Improving an antibody Fv against a helix-turn-helix protein

The target is a helix-turn-helix domain-containing protein from Arcobacteraceae, and the sequence used here may be a single domain of it. The site is mostly helical, with adjoining loops, and mixes hydrophobic side chains with acidic and basic ones.

Target sequence: MNEQLIDKYLSDINELGFEKTLTLDSHDVAKIFRVETRTIVNWAKENIGPKCKKIGKSYLYTKRDVAQFLAQN

Starting Fv: VH: QVQLVQSGAEVKKPGSSVKVSCKASGGTSSLPAMHWVRQAPGQGLEYLGYINPVLDITNYNEKFKGRVTITADKSTSTAYMELSSLRSEDTAVYYCARDGGSGRYDPLEYWGQGTMVTVSS VL: DVVMTQSPLSLPVTLGQPASISCRSSQSLVDDKGINELYWFQQRPGQSPRRLIYKASNRDSGVPDRFSGSGSGTDFTLKISRVEAEDVGVYYCMQDYRVPLTFGQGTKLEIK

Predicted complex (target, then binder):
């Protein structure tokens, strides 16, 4: 696993203004990836994209899981 | 301090192509999208498209209908914009601009110095 | 495409007086979190554009407090409380609600 690359993307996410954010929602991930929020929601429904948990109507992501997804691509 | 440095001015003939580079330096993040915007002499700003360099996601203004190609080289922190089938109307200053890395994911926080592309016969 | 319309396109102002620039969008710029995806840029003569205001009303770092943004939905305003000589240039509104990103036509601010 590319731990150095994951740590780099985690730092990058924090520098985008998420340093004090505990969890990301689909809107946050869409902004990070520069896509529409609907794209991220559709990926979550199809079990593709970063790991997430569905809580109510929302999909929630950890910064590290988003960073892991970025590192795999 | 993030800096975007673009390649130098170019003079091109109609029907040819131009490829402008934009190197990001001084910052720590390579994640934010890079955008391209042009400005014809005495005119306003016109959007060309963007790339997310990590995921290789691009989006182009349909006005340019396949004449524009935006690419990135993550290893050199450099983005490229290529415009093909050049016309005199493509004479403009071409800017790269990057989404914010120091703050929120707000658009076009950093701007390159611009690259003048002149298309003349 | 979202059409951005600025007025006035030319704005001569006496030094020290206020200035106001209007920007209207062809559709609402409010996203699913209630945030207006409207941005203001300044381009001084011979320079690259510089972002002044993000999310309609928030000043970027280093922007003097005489600049303020307001508005919501489709109607937005940039105000300069007291114009200074360094404020000469062209001001653009821009939306990031839909791709392609689109700019207003620009407002050229000049000192009378």
């Amino acid at each position: 696993m590319n731990e150095q690359l994951i740590d780099k993307y985690l730092s990058d996410i924090n520098e985008l203004g998420f340093e004090k954010t505990l969890t990301l929602d689909s809107h946050d991930v869409a902004k990070i990836f520069r896509v529409e929020t609907r794209t991220i929601v559709n990926w979550a429904k199809e079990n593709i994209g970063p790991k997430c948990k569905k809580i109510g109507k929302s999909y929630l992501y950890t910064k590290r899981d988003v960073a892991q997804f970025l590192a795999q691509n | 301090q993030v800096q975007l440095v673009q390649s130098g001015a170019e003079v091109k003939k109609p029907g040819s192509s131009v490829k402008v580079s934009c190197k990001a330096s001084g910052g720590t993040s390579s994640l934010p999208a890079m955008h391209w915007v042009r400005q014809a002499p005495g005119q306003g700003l016109e959007y060309l498209g963007y790339i997310n360099p990590v995921l290789d996601i691009t989006n182009y203004n349909e006005k340019f209908k396949g004449r524009v190609t935006i690419t990135a080289d993550k290893s050199t922190s450099t983005a490229y914009m290529e415009l093909s089938s050049l016309r005199s109307e493509d004479t403009a200053v071409y800017y790269c601009a990057r989404d914010g890395g120091s703050g929120r994911y707000d658009p076009l926080e950093y701007w390159g110095q611009g690259t003048m592309v002149t298309v003349s016969s | 495409d979202v059409v951005m319309t600025q007025s006035p396109l030319s704005l001569p102002v006496t030094l020290g007086q206020p200035a106001s620039i209007s920007c209207r969008s062809s559709q609402s710029l409010v996203d699913d979190k209630g945030i207006n995806e409207l941005y203001w840029f300044q381009q001084r003569p011979g320079q690259s554009p510089r972002r002044l205001i993000y999310k309609a009303s928030n000043r970027d770092s280093g922007v003097p407090d005489r600049f303020s943004g307001s508005g919501s939905g489709t109607d937005f305003t940039l105000k300069i409380s007291r114009v200074e000589a360094e404020d000469v240039g062209v001001y653009y509104c821009m939306q990031d609600y839909r791709v392609p990103l689109t700019f207003g036509q620009g407002t050229k601010l000049e000192i009378k």

Binder residues are labelled HC for the heavy chain or LC for the light chain, and unlabelled residues belong to the target. Numbering is sequential along each chain and follows no antibody scheme. All structures and effects on binding are computed, not measured.

At the start, CDR-H1 and CDR-H2 cover a hydrophobic surface that includes the target's Leu16, Phe33 and Leu70. HC Asp99 and LC Asp96 form salt bridges with Arg34, while CDR-L1 meets the polar stretch from Asp25 to Lys31. Each candidate is built on, and compared with, the best design so far, called the working design.

1. When HC D56G and LC K33H are introduced, the predicted complex is tighter. HC position 56, in CDR-H2, has no stable target contact before or after. In CDR-L1, LC Lys33 forms salt bridges with Asp25 and Asp28, whereas histidine hydrogen-bonds to Asp25 and still rests against His27. HC Arg104 now pairs with Asp28 and also reaches Thr21 and Phe18, while HC Tyr105 leaves Phe18. This exchange of partners may explain the gain, though neither substitution can be credited alone. Both enter the working design.

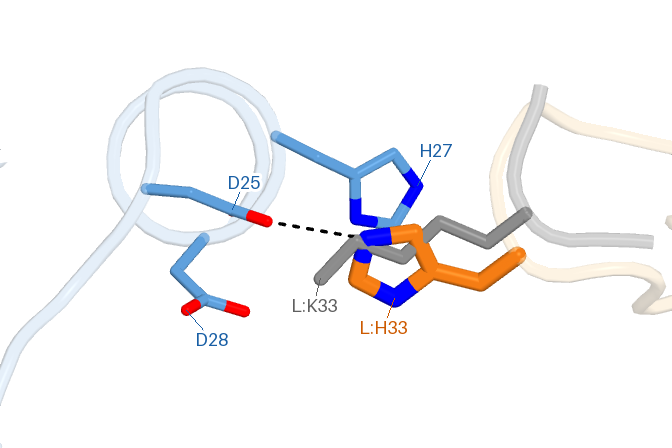
LC K33H beside Asp25, His27 and Asp28, with the old side chain in gray, the new one in orange and target residues in blue. In every panel, a dashed line is a polar contact in that particular model; the discussion ignores those that don't recur across predictions.

2. If HC D99Y is introduced, binding is expected to weaken sharply. HC Asp99, in CDR-H3, forms a salt bridge with Arg34 that a bulky, neutral tyrosine cannot reproduce. Losing that pairing is a plausible cause, but the new complex is modelled too uncertainly to show what the tyrosine does. The aspartate stays.

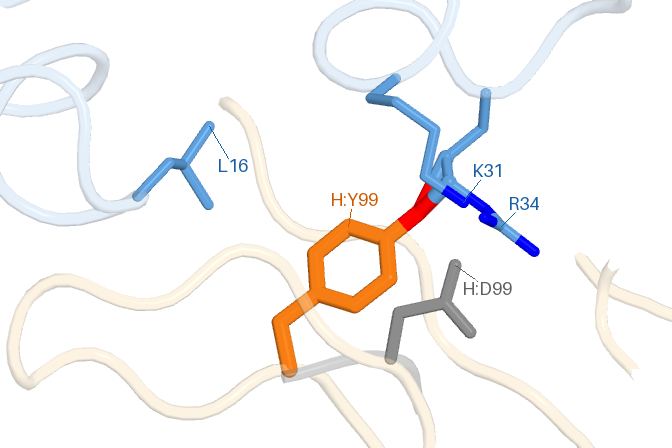
HC D99Y with the target's Leu16, Lys31 and Arg34.

3. In the predictions, HC N52Q appears to boost binding greatly. The CDR-H2 asparagine hydrogen-bonds to the backbone of Phe33. Glutamine, longer by a methylene group, bonds to the backbone of Ile32 instead and lies against Phe33 and Arg34. Its extra reach probably lets it combine a polar anchor with closer packing, outweighing a lost contact between HC Leu31 and Tyr9. The substitution is carried forward.

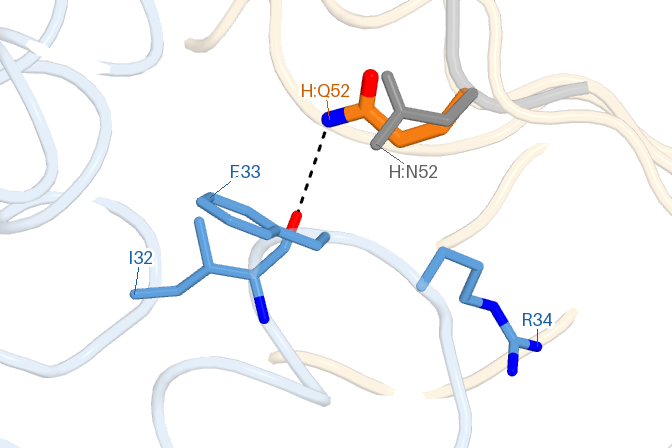
HC N52Q with the target's Ile32, Phe33 and Arg34.

4. The binder is modified through HC V54I and HC I57F, and its predicted affinity falls. Both enlarge hydrophobic side chains in CDR-H2. HC Ile54 keeps the valine's contact with Tyr9 but loses Leu70, while HC Phe57 keeps Val35 and adds Trp43. HC Gln52 also loses its hydrogen bond to Ile32, suggesting that the added bulk shifts the loop. Neither substitution is kept.

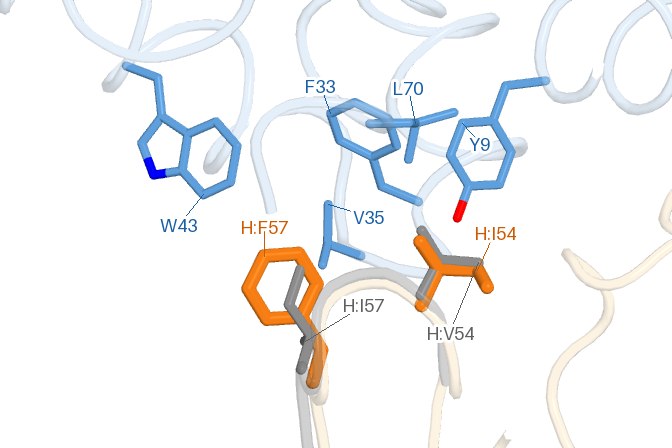
HC V54I and HC I57F with the target's Tyr9, Phe33, Val35, Trp43 and Leu70.

5. When LC I35V is introduced, the modelled complex is about as tight as before. Neither side chain at this CDR-L1 position makes lasting contact with the target, so trimming a methyl group probably matters little to the interface. The working design retains isoleucine.

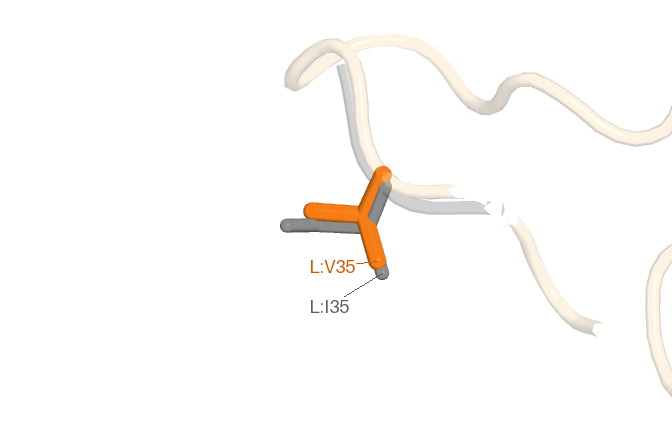
LC I35V, with no target residue near enough to be drawn.

6. If HC A33Q is introduced, binding is predicted to become much weaker. The small CDR-H1 alanine sits against Arg34. Glutamine preserves that contact and hydrogen-bonds to the backbone of Ile32, and HC Leu31 regains Tyr9, but HC Gln52 loses its packing against Arg34. The glutamines may be crowding each other at the same stretch of target, at a cost that a new hydrogen bond does not repay. Alanine stays.

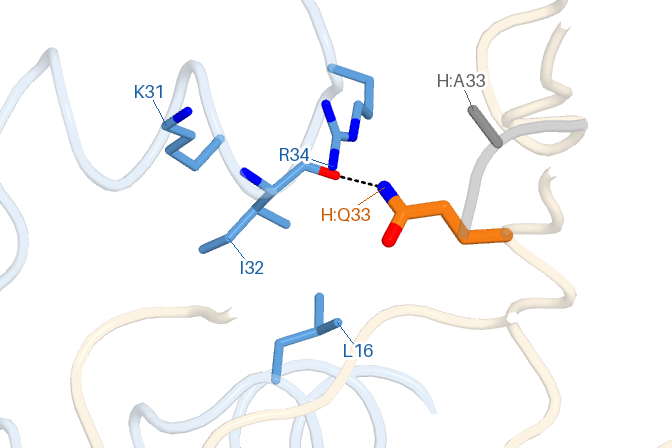
HC A33Q with the target's Leu16, Lys31, Ile32 and Arg34.

7. By the calculations, HC I57R together with LC D31N appears to compromise binding. In CDR-H2, arginine touches Val35 as isoleucine does, but brings a charge to a hydrophobic contact. In CDR-L1, LC Asp31 hydrogen-bonds to His27, which the neutral asparagine only grazes. Either change could be responsible, and both are set aside.

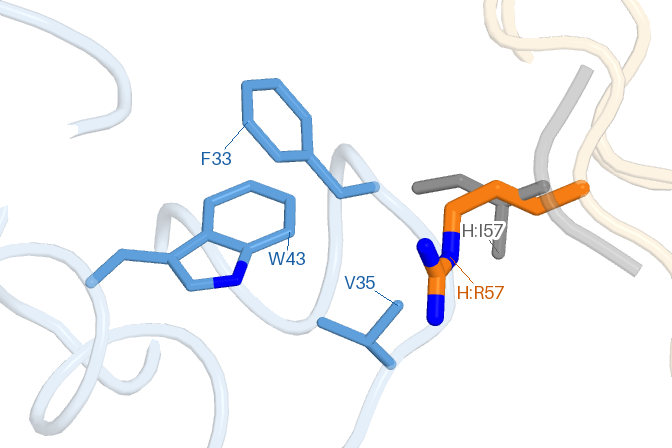
HC I57R with the target's Phe33, Val35 and Trp43.

8. The binder is altered through HC G103K, and its computed affinity holds steady. The CDR-H3 glycine shares a backbone-to-backbone hydrogen bond with Glu15. Lysine gives this up and only brushes Leu16, while neighbouring HC Arg104 gains a hydrogen bond to the backbone of Gly17. The loss and gain may roughly cancel, and the working design keeps glycine.

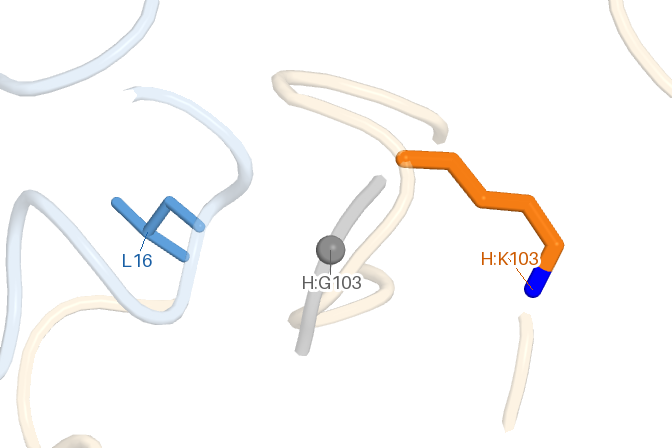
HC G103K near the target's Leu16, with the old binder laid onto the new pose.

9. When HC D106T is introduced, the complex is predicted to be tighter. Neither residue at this CDR-H3 position holds a contact with the target. Elsewhere, HC Ser29 gains a hydrogen bond to Asp12, and HC Leu31 loses touch with Ile13. These contacts do not clearly explain the gain, though removing a charge might alter how the loop settles. Threonine joins the working design.

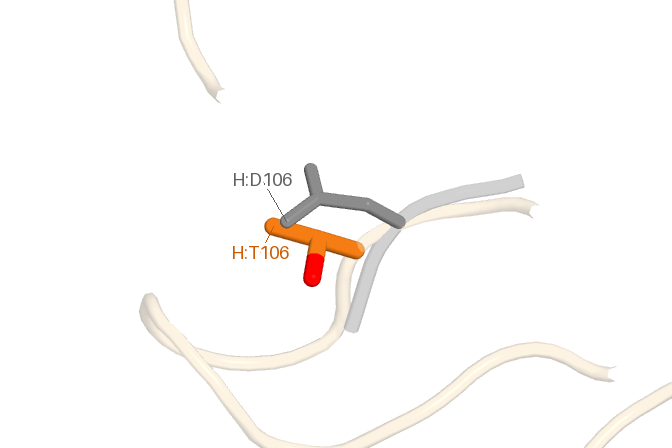
HC D106T, with no target residue close enough to be shown.

10. If HC L55I is introduced, binding is expected to stay about the same. The CDR-H2 leucine lies against Phe33, Leu70 and Asn73, whereas isoleucine, which branches nearer the backbone, reaches only Phe33. Hydrophobic cover for Phe33 may therefore be this position's main contribution. Leucine is retained.

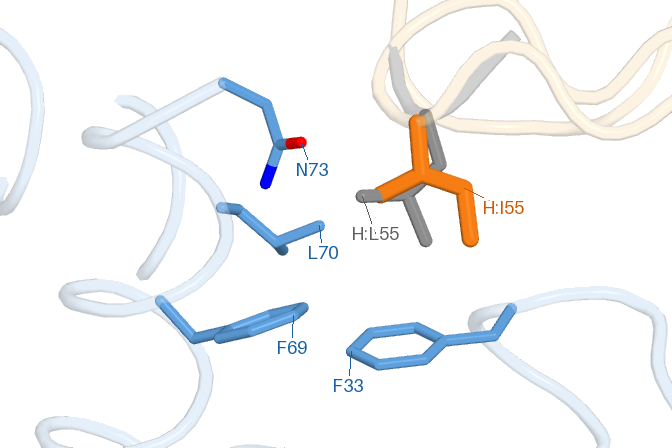
HC L55I with the target's Phe33, Phe69, Leu70 and Asn73.

11. In the modelling, HC S29H appears to be neutral. The CDR-H1 serine touches Asp12 and hydrogen-bonds to it. Histidine rests against both Asp12 and Glu15 and moves the hydrogen bond to Glu15. Swapping one acidic partner for another seems an even trade, and serine stays.

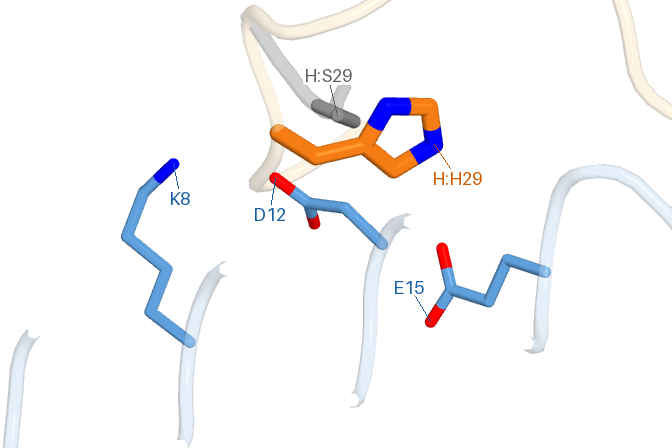
HC S29H with the target's Lys8, Asp12 and Glu15.

12. The binder is changed through LC H33Q, and its predicted affinity stays roughly level. In the current working design, LC His33 hydrogen-bonds to Asp25 and His27 and lies against the latter. Glutamine keeps only the packing, and LC Asp32 loses its own contact with His27. The contacts do not explain why these losses cost so little, although exposed polar groups can often bond to water instead. Histidine remains.

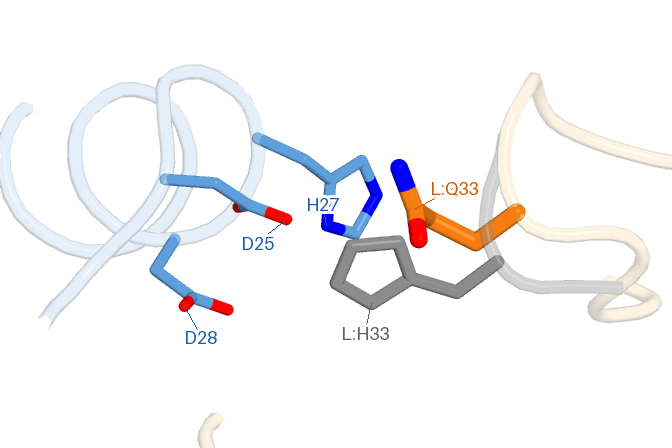
LC H33Q with the target's Asp25, His27 and Asp28.

13. When HC T106P and LC H33N are introduced, the computed complex is weaker. HC position 106 still has no stable target contact, though proline could constrain CDR-H3. LC Asn33 keeps the hydrogen bond to Asp25, but both it and LC Asp32 lose His27. In CDR-H1, HC Ser29 trades its bond to Asp12 for backbone-mediated bonds with Asp12 and Glu15, and HC Ser30 bonds to Asp12. The cost could come from the proline, the loss of packing against His27, or both. Neither substitution is adopted.

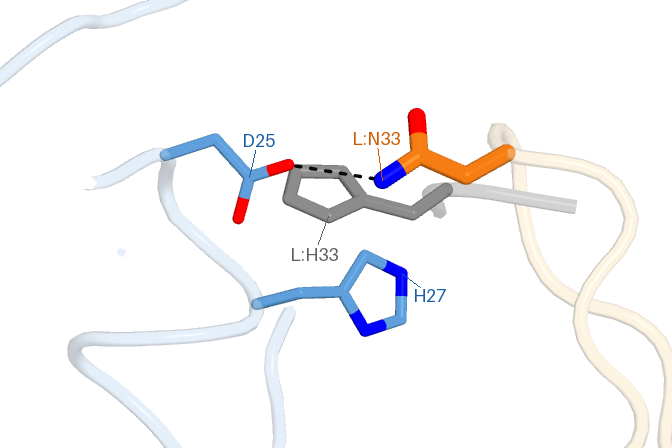
LC H33N near the target's Asp25 and His27, with the old binder laid onto the new pose.

14. If HC D99Y and HC Y105W are introduced, binding is predicted to weaken greatly. In CDR-H3, HC Tyr99 gives up the salt bridge with Arg34, instead touching Leu16 and bonding to the backbone of Glu15. HC Tyr105 has a backbone hydrogen bond with Leu16 and nestles against Leu16, Lys31 and Ile32, but tryptophan keeps only Lys31. Elsewhere, HC Ser29 loses its bond to Asp12, HC Leu31 leaves Ile32, and HC Gln52 leaves Phe33. Because HC D99Y is very damaging alone, the tryptophan's share is unclear. The working design is unchanged.

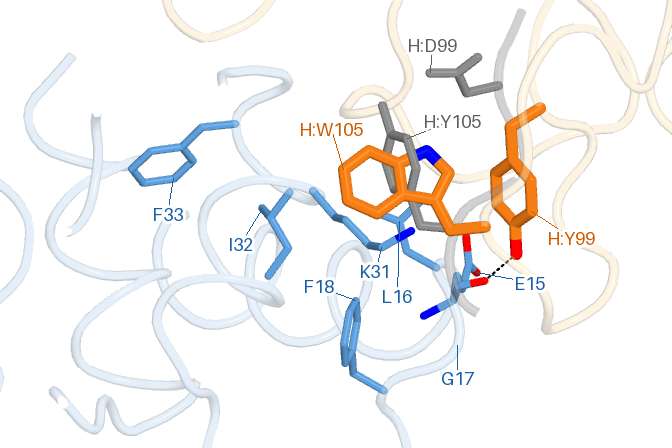
HC Y105W and HC D99Y with target residues including Glu15, Leu16, Lys31 and Ile32.

15. As modelled, HC D99L together with HC Y105D appears to compromise binding severely. HC Leu99 cannot form the salt bridge with Arg34 and finds no lasting partner. HC Asp105 leaves the tyrosine's place against Leu16, Lys31 and Ile32 and hydrogen-bonds to the backbone of Gly17, Glu19 and Lys20. HC Ser102 and HC Gly103 pick up Leu16, and HC Leu31 regains Ile13. These new contacts apparently cannot replace the combined charge pairing and aromatic packing. Both substitutions are discarded.

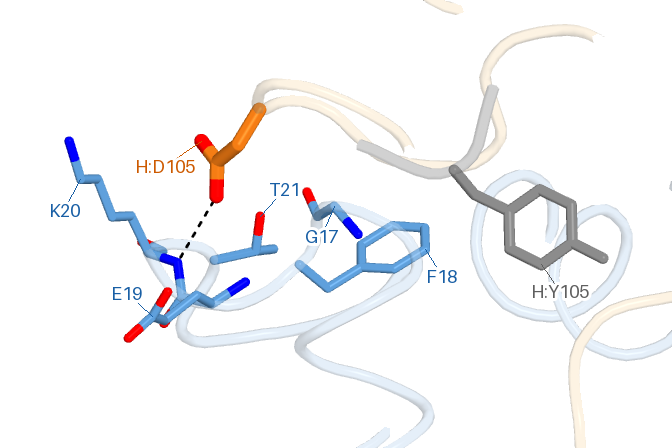
HC Y105D beside the target's Gly17 to Thr21, with the old binder laid onto the new pose.

The best design overall is candidate 9, which carries HC N52Q, HC D56G, HC D106T and LC K33H. Its interface is modelled with confidence, and its predicted binding is far better than that of the starting Fv.

Final Fv: VH: QVQLVQSGAEVKKPGSSVKVSCKASGGTSSLPAMHWVRQAPGQGLEYLGYIQPVLGITNYNEKFKGRVTITADKSTSTAYMELSSLRSEDTAVYYCARDGGSGRYTPLEYWGQGTMVTVSS VL: DVVMTQSPLSLPVTLGQPASISCRSSQSLVDDHGINELYWFQQRPGQSPRRLIYKASNRDSGVPDRFSGSGSGTDFTLKISRVEAEDVGVYYCMQDYRVPLTFGQGTKLEIK

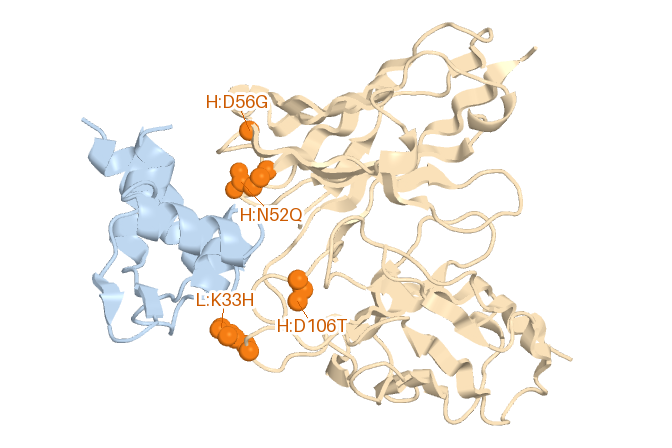
The whole final complex, with the target in pale blue, the binder in pale orange and the side chains that differ from the start as orange spheres.

The predictions favor a binder organized around the target's Ile32, Phe33 and Arg34. Acidic side chains at HC 99 and LC 96 pair with Arg34, and every candidate that replaces HC Asp99 fares far worse. Glutamine at HC 52, the clearest single gain, reaches the backbone of Ile32, while nearby HC 33 does much better as a small alanine than as another glutamine. Around this centre, aliphatic residues at HC 31, 54, 55 and 57 cover the hydrophobic surface, and HC Tyr105 lies against Leu16, Lys31 and Ile32.

On the polar side, the favored design pairs HC Arg104 with Asp28 and LC Glu37 with Lys31. It meets His27 with LC Asp31 and LC His33, although glutamine serves about as well at LC 33. Away from direct contact, threonine is preferred to aspartate at HC 106. The predictions argue against removing the charge at HC 99 or crowding HC 33 and, less certainly because the substitutions come in pairs, against adding bulk or charge to the hydrophobic residues of CDR-H2.